Antibody variants against a RelE/StbE family toxin

A phenylalanine near the C-terminus of this bacterial RelE/StbE family addiction module toxin offers an antibody both a ring to lean on and a strand backbone to pair with. The site extends from that strand to a neighboring helical face. Every structure and effect described here is computed from a predicted complex, and none is measured.

Target: MNYRVLVADEAISDIFGLVQYIHTELCNPDAAEKLYHNLNREVKNMGDFPLKFADSGIKYRGYLIHKKVYEFYLIFYIINSEKQEVYVLRIIKDLMNWRKILNGTKVYYFSSYNQ

Starting Fv: VH: EVQLVESGGGLVQPGGSLRLSCAASGFDFRAAEMNWVRQAPGKGLEWVGEIQKKFFDYTTHYAESVKGRFTISRDDSKNSLYLQMNSLKTEDTAVYYCARIPKLTVDLEGVKVYSIPWGQGTTVTVSS VL: DIVMTQTPLSLSVTPGQPASISCKSSQSVQHSDDISLLNWVLQKPGQSPQRLIYEASNRYSGVPDRFSGSGSGTDFTLKISRVEAEDVGVYYCMQVYGLPTFGQGTKLEIK

In silico complex, binder last:
Amino acid sequence: MNYRVLVADEAISDIFGLVQYIHTELCNPDAAEKLYHNLNREVKNMGDFPLKFADSGIKYRGYLIHKKVYEFYLIFYIINSEKQEVYVLRIIKDLMNWRKILNGTKVYYFSSYNQ
Amino acid sequence: EVQLVESGGGLVQPGGSLRLSCAASGFDFRAAEMNWVRQAPGKGLEWVGEIQKKFFDYTTHYAESVKGRFTISRDDSKNSLYLQMNSLKTEDTAVYYCARIPKLTVDLEGVKVYSIPWGQGTTVTVSS
Amino acid sequence: DIVMTQTPLSLSVTPGQPASISCKSSQSVQHSDDISLLNWVLQKPGQSPQRLIYEASNRYSGVPDRFSGSGSGTDFTLKISRVEAEDVGVYYCMQVYGLPTFGQGTKLEIK
Repeated sequence: MNYRVLVADEAISDIFGLVQYIHTELCNPDAAEKLYHNLNREVKNMGDFPLKFADSGIKYRGYLIHKKVYEFYLIFYIINSEKQEVYVLRIIKDLMNWRKILNGTKVYYFSSYNQ
Repeated sequence: EVQLVESGGGLVQPGGSLRLSCAASGFDFRAAEMNWVRQAPGKGLEWVGEIQKKFFDYTTHYAESVKGRFTISRDDSKNSLYLQMNSLKTEDTAVYYCARIPKLTVDLEGVKVYSIPWGQGTTVTVSS
Repeated sequence: DIVMTQTPLSLSVTPGQPASISCKSSQSVQHSDDISLLNWVLQKPGQSPQRLIYEASNRYSGVPDRFSGSGSGTDFTLKISRVEAEDVGVYYCMQVYGLPTFGQGTKLEIK
């Protein structure tokens, strides 16, 4: 079942932050470019089998926040089964305190999605 | 503090060209869809066009009234949005604003959602 | 294109009295059962537009609670429970379900 994927501005900002760290602080532009491409592909494929992965254990306003592991990163998303939509919220490095980060961000903007 | 500052307006003859700029600060410009909106003297607001973020390949869309004459571009390294206006007509006379226009907002805890401000605009006058 | 039609186009109100502005769309702007992609914007004299309401009924922070939005689908209303002098200006509805379009505007004046 193929759900439409909506990506929050915050998740896109997370991707750029992760990529910029590798490019600038680790001085590895090739790895940074590869990560950008791979994360974009993983996010765009979130519509495939969205119920397959473990949840984060955070429930809010009737939503269960799901968690997908990709390499050293966690992709957090919610599912609207009625509309067959996946809302990607955040992309956070595995070793960070993602519970604090998720609890600190309450509002997500979606300024781009397919018609 | 989020700021959007338009510039590049002026007086131009019909058939001429003009390039507007918008300088953005206080948010991650790379993650924002950007829009141009205009207002003719004494008239209402009119959406001009949008440019998508890099994640969506910078895809653009335009109002029918400007399609083929106006081109929106952006430079994420300079946090800048641009509007190239060609083949200008007297009906293009307006104040031009750049804007973020979120479509959907997901508010997980019912917290305060702060308005995203508009710029002050830049005036384009097309007359003989 | 989704055409947005506002009524009235002009409104003159005694201070302290209510005001009501209607906005109708040519097709549904409903994203989900409880989410309509309809915004309200105010432009005060000599100023840039400012946002009042998102998703039909949600006030932005700093917007007085005398402003309320309602409606769904194609029919929307902005109400001001007690009009004050600083409320003068032009009110626009704007849909963002498709490519953004504005209503014609409703000019609010004080009697």

Numbering is sequential along each chain. The heavy-chain CDR-H1 and CDR-H2 loops cover the helices, CDR-H3 follows the strand, and the light chain lies beside target K83.

Design 1 is heavy-chain R100E+L104W+D107T. The arginine forms a salt bridge with target D9, the leucine meets the ring and backbone of target F110, and the aspartate has a backbone hydrogen bond with target R61. The combination is predicted to impair binding severely. No reliable pose emerges, so blame cannot be assigned, though an acid facing target D9 could be repelled.

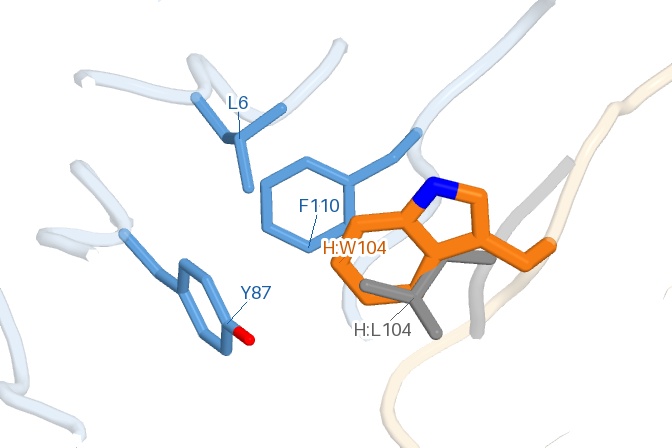
Heavy-chain L104W is shown near target L6, Y87 and F110, with the old side chain gray, the new one orange and target residues blue. Only one of the repeated predictions is pictured each time, with dashes for its possible hydrogen bonds; the text follows the consensus of the predictions, so the two can differ.

Design 2 is heavy-chain L108P + light-chain H31Y. The leucine touches target Y60 and Y108 and pairs with the K106 backbone, while the histidine hydrogen-bonds to target K83 and E85. These edits are predicted to impair binding. The tyrosine keeps only the E85 bond. Proline, having no amide hydrogen, loses the backbone pairing, which probably loosens the loop, and heavy-chain E109 loses its salt bridge to target K106.

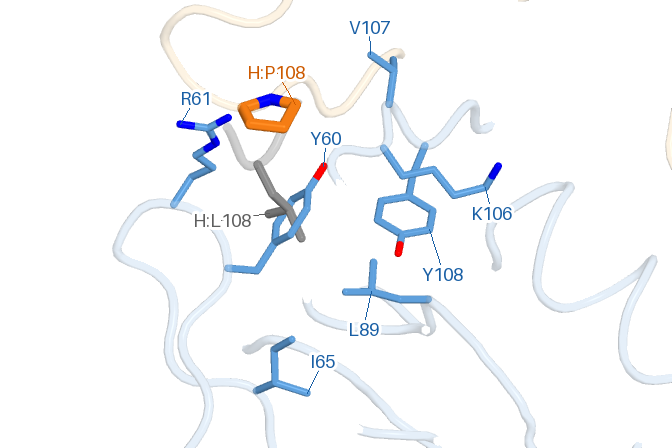
Heavy-chain L108P is shown with target Y60, K106 and Y108.

Design 3, heavy-chain F56Y+V113L, changes a ring resting on target S112 and a valine against target V107 and Y109. It is predicted to improve binding and becomes the running best. Both new residues keep the same partners, and contacts elsewhere are both gained and lost, leaving the improvement unexplained.

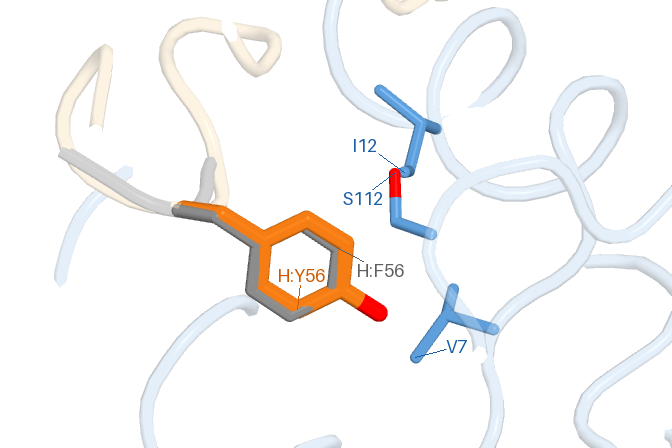
Heavy-chain F56Y is shown with target V7, I12 and S112.

Design 4 is heavy-chain F55T+L108I. The phenylalanine sits among target V7, I12, N40, V43 and K44, and the leucine among target Y60, Y63 and Y108. A large impairment of binding is predicted, with no dependable pose. Threonine probably cannot fill the ring's pocket, although the isoleucine may contribute.

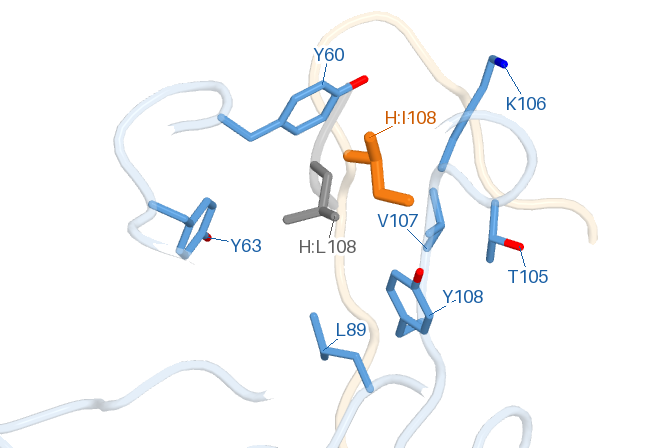
Heavy-chain L108I is laid onto the earlier pose beside target Y60, Y63 and Y108.

Design 5, heavy-chain R100S+L113Q, replaces the arginine paired with target D9 and the leucine covering target V107 and Y109. This is predicted to impair binding. Serine makes no lasting contact and glutamine retains only Y109, so the lost salt bridge and reduced nonpolar cover may both matter.

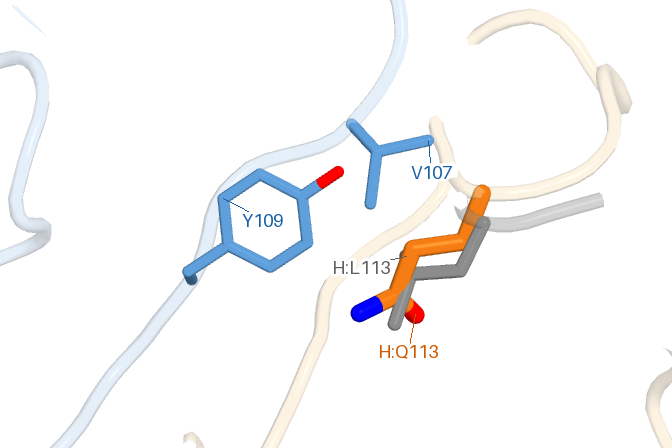
Heavy-chain L113Q is shown with target V107 and Y109.

Design 6 is heavy-chain Y56T+K103F. The tyrosine touches target S112, while the lysine lies along target S111 and Y113 and pairs with the F110 backbone. Predicted binding is about unchanged, and the edits are dropped. Threonine loses contact, but phenylalanine reaches target S112 and preserves the backbone bond, which may compensate.

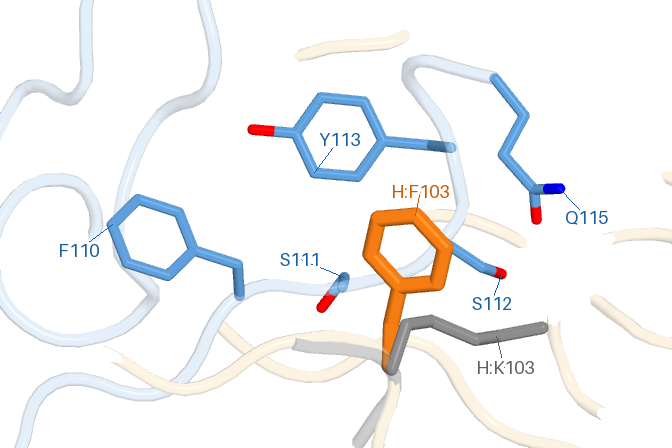
Heavy-chain K103F is shown with target F110, S111, S112 and Y113.

Design 7, heavy-chain K54W+L113W, enlarges a lysine lying on target F16 and Y36 and the leucine on target V107 and Y109. The pair is predicted to impair binding greatly. Both tryptophans keep those partners, and the first adds target I12 and N40. The contacts do not explain the loss, though the bulky rings may fit with strain.

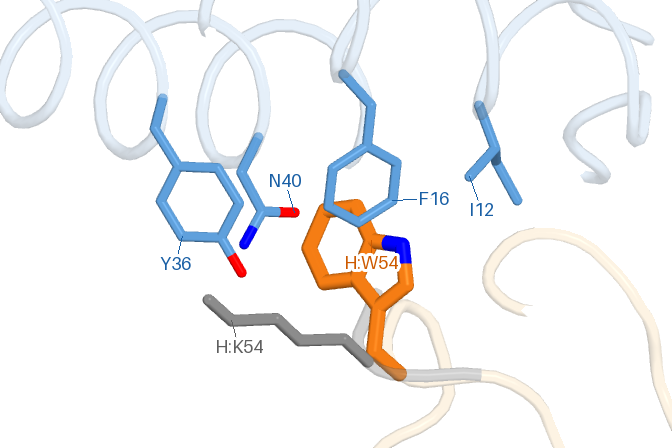
Heavy-chain K54W is shown with target I12, F16, Y36 and N40.

Design 8 is heavy-chain D28K+D107W. The first aspartate hydrogen-bonds to target S13, and the second now touches target V107. Binding is predicted to be severely impaired. The pose is too uncertain to read, but a lost hydrogen bond and a crowded CDR-H3 are both plausible causes.

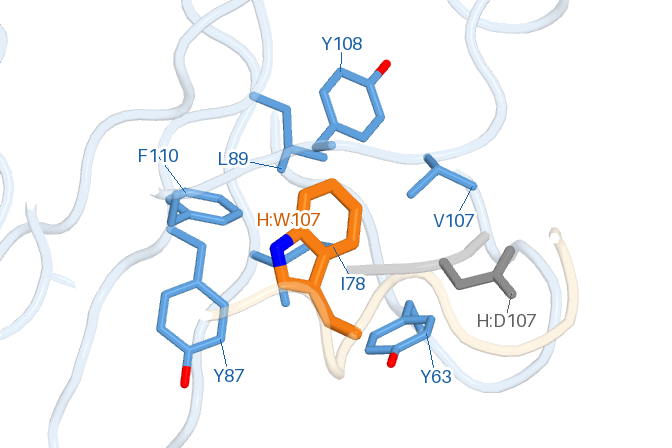
Heavy-chain D107W is laid onto the earlier pose near target Y63, V107, Y108 and F110.

Design 9, light-chain L37E+G98I, changes a leucine against target Y113 and a glycine with no stable contact. It is predicted to impair binding. Glutamate leaves Y113, and isoleucine only grazes target N114. A carboxylate is probably a poor substitute for leucine beside an aromatic ring.

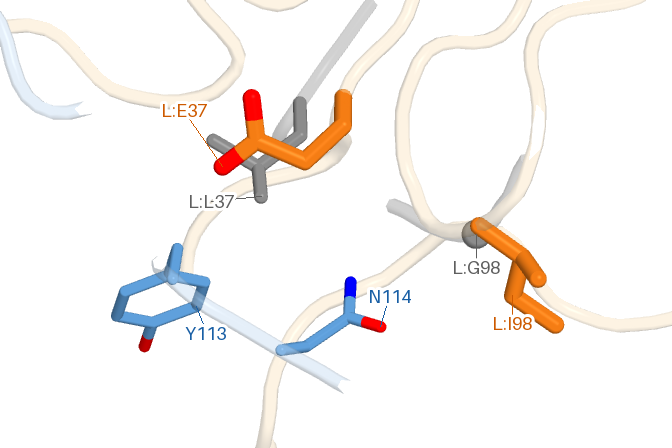
Light-chain L37E+G98I is shown with target Y113 and N114.

Design 10 is heavy-chain Q52N+V106L+L113V. The glutamine hydrogen-bonds to target S112, the valine touches target Y63 and F110 while pairing with the Y108 backbone, and the leucine covers target V107 and Y109. Together the edits are predicted to improve binding, and all enter the running best. The hydrogen bonds persist, heavy-chain L106 and L104 both meet target F110, and heavy-chain I116 takes over target Y109 from the shortened residue 113. Better nonpolar packing around the strand may account for the gain.

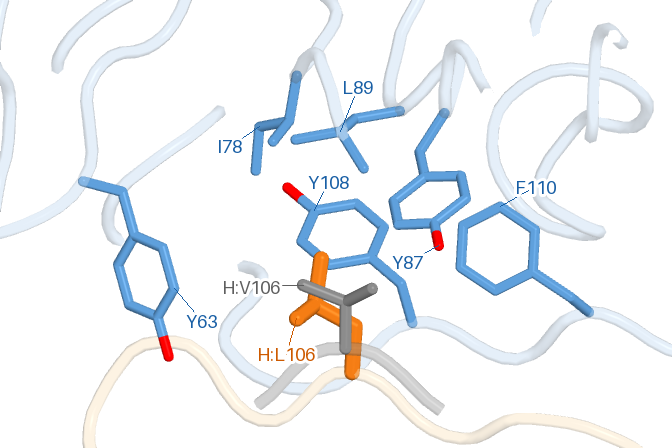
Heavy-chain V106L is shown with target Y63, Y87, Y108 and F110.

Design 11 is heavy-chain E33Y+Y56F+L104I. The glutamate touches target S111, the tyrosine target N114, and the leucine target Y87 and F110. The prediction is impaired binding. Both new rings keep the old partners, but isoleucine loses Y87, and heavy-chain K53 loses its hydrogen bond to target S111. Branching close to the backbone may suit this spot poorly, though that edit is not isolated.

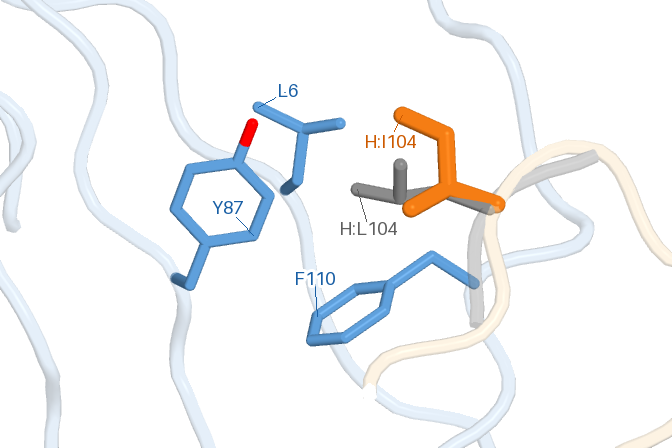
Heavy-chain L104I is shown with target L6, Y87 and F110.

Design 12 is heavy-chain F55S + light-chain S32R. The phenylalanine fills the pocket around target I12 and V43, and the serine brushes target N80, E82 and K83. The edits are predicted to impair binding sharply, and no trustworthy pose results. As in design 4, a small polar residue probably leaves the pocket empty.

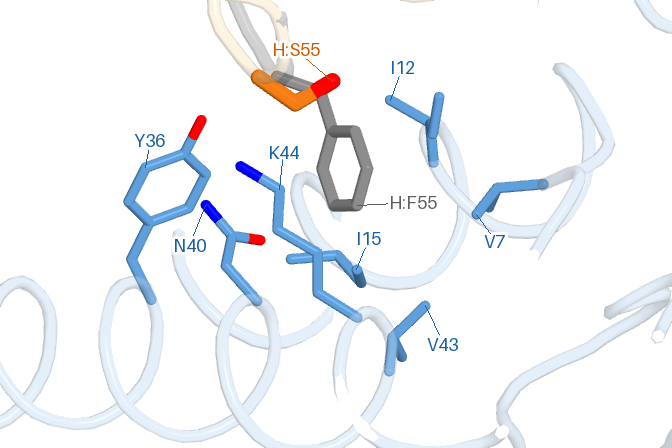
Heavy-chain F55S is laid onto the earlier pose among target V7, I12, N40, V43 and K44.

Design 13 is heavy-chain K53Q+I101S. The lysine forms a salt bridge with target D9, touches I12 and hydrogen-bonds to S111, while the isoleucine has no regular target partner. This pair is predicted to impair binding. Both new residues only skim the target, and the pose shifts, breaking CDR-H1 hydrogen bonds to target S13 and Q20. Lost lysine contacts or lost internal support from the isoleucine could be responsible.

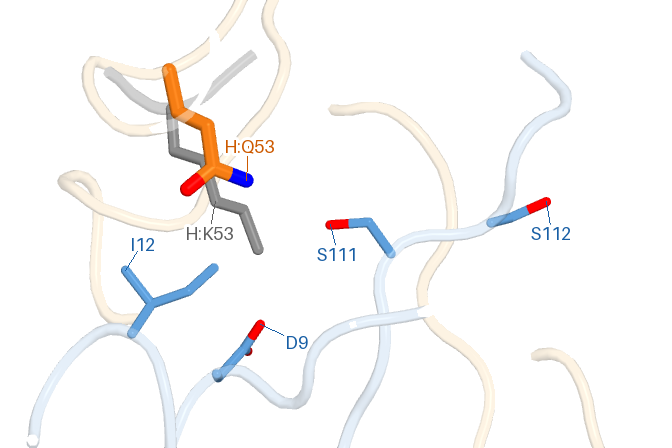
Heavy-chain K53Q is shown with target D9, I12 and S111.

Design 14, heavy-chain K53N+D107P, replaces that same lysine and an aspartate that now only grazes target K106 and V107. It is predicted to improve binding and becomes the running best. Asparagine keeps just the target I12 contact, so the lysine's salt bridge appears dispensable. Proline makes a backbone hydrogen bond with target R61 and may hold the loop in a favorable shape.

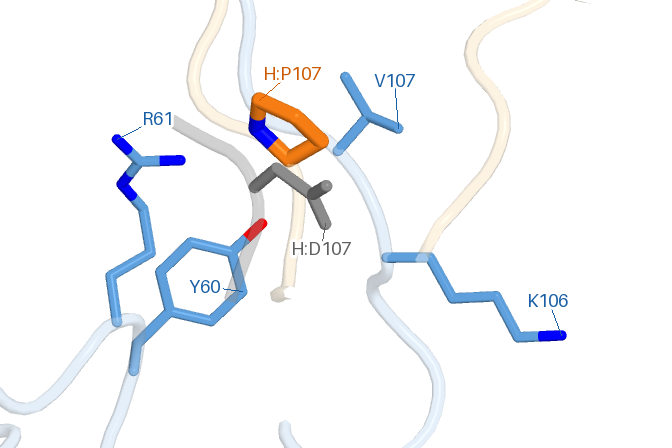
Heavy-chain D107P is shown with target Y60, R61, K106 and V107.

Design 15 is heavy-chain I116Y + light-chain V96I. The isoleucine rests on target Y109, and the valine has no persistent contact. Predicted binding stays level, and neither edit is kept. Tyrosine still meets Y109 and the light-chain residue remains uninvolved, suggesting that extra bulk adds little.

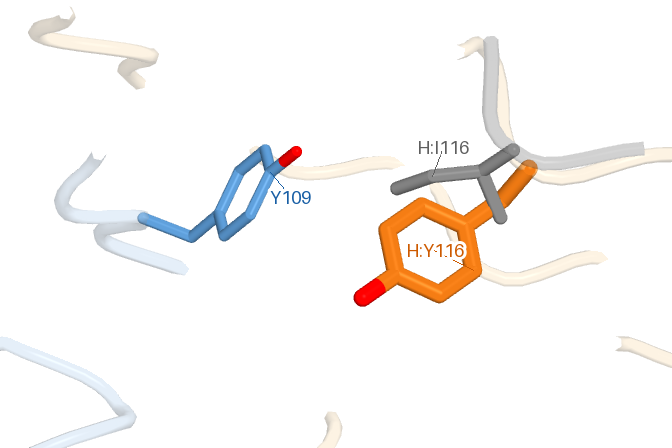
Heavy-chain I116Y is shown with target Y109.

Design 16, light-chain S32D+D33N, changes a serine just reaching target K83 and an aspartate near the like-charged target E82. Little change in binding is predicted, so the running best stands. The new aspartate contacts K83 but approaches target E85, perhaps trading one repulsion for another.

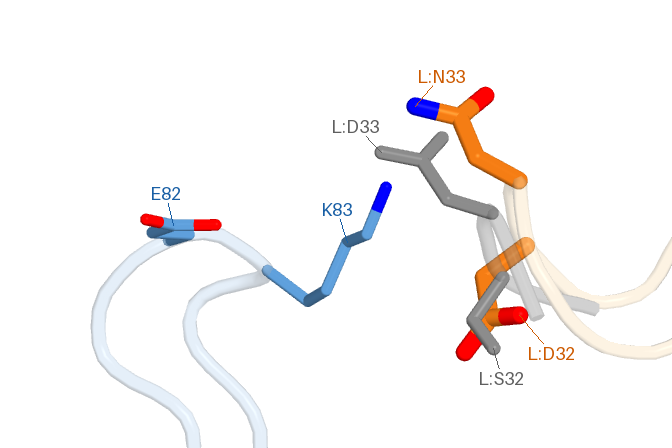
Light-chain S32D+D33N is shown with target E82 and K83.

Design 17 is heavy-chain Y56F + light-chain Q30S. The tyrosine touches target I12 and S112, and the glutamine has no steady partner. Binding is predicted to remain much the same, and the edits are set aside. Phenylalanine keeps both contacts and adds target V7 and K44, so the hydroxyl seems unimportant here.

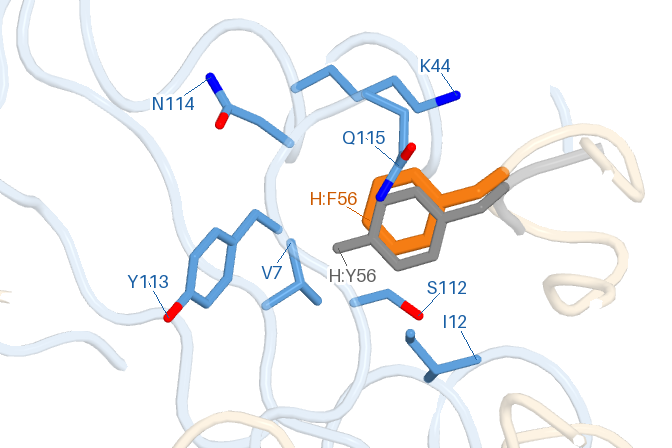
Heavy-chain Y56F is shown with target V7, I12, K44 and S112.

The best overall is design 14, which carries heavy-chain Q52N+K53N+F56Y+V106L+D107P, with position 113 back at valine. These edits are predicted to improve binding greatly over the start, and the interface is modelled with confidence.

Final Fv: VH: EVQLVESGGGLVQPGGSLRLSCAASGFDFRAAEMNWVRQAPGKGLEWVGEINNKFYDYTTHYAESVKGRFTISRDDSKNSLYLQMNSLKTEDTAVYYCARIPKLTLPLEGVKVYSIPWGQGTTVTVSS VL: DIVMTQTPLSLSVTPGQPASISCKSSQSVQHSDDISLLNWVLQKPGQSPQRLIYEASNRYSGVPDRFSGSGSGTDFTLKISRVEAEDVGVYYCMQVYGLPTFGQGTKLEIK

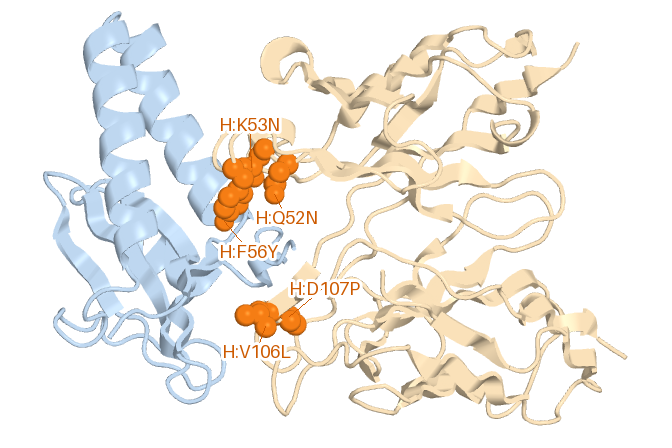
The final complex is shown with the target pale blue, the binder pale orange and side chains that differ from the start as orange spheres.

The predictions favor a binder that holds both the helices and the strand, although every edit came in combination, so single-position preferences are inferences. On the helical side, they favor heavy-chain F55 in its pocket, R100 against target D9 and heavy-chain D28 beside target S13. Asparagines suit heavy-chain 52 and 53, and either tyrosine or phenylalanine serves at 56.

Along the strand, they favor backbone pairing with target K106, Y108 and F110, carried by leucines at heavy-chain 104, 106 and 108, with proline at 107 and valine or leucine at 113. Light-chain L37 adds nonpolar cover for target Y113. They disfavor an acid at that light-chain position and, in the heavy chain, small polar residues at 55, loss of the positive charge at 100, proline at 108, and tryptophan at 54, 104, 107 or 113.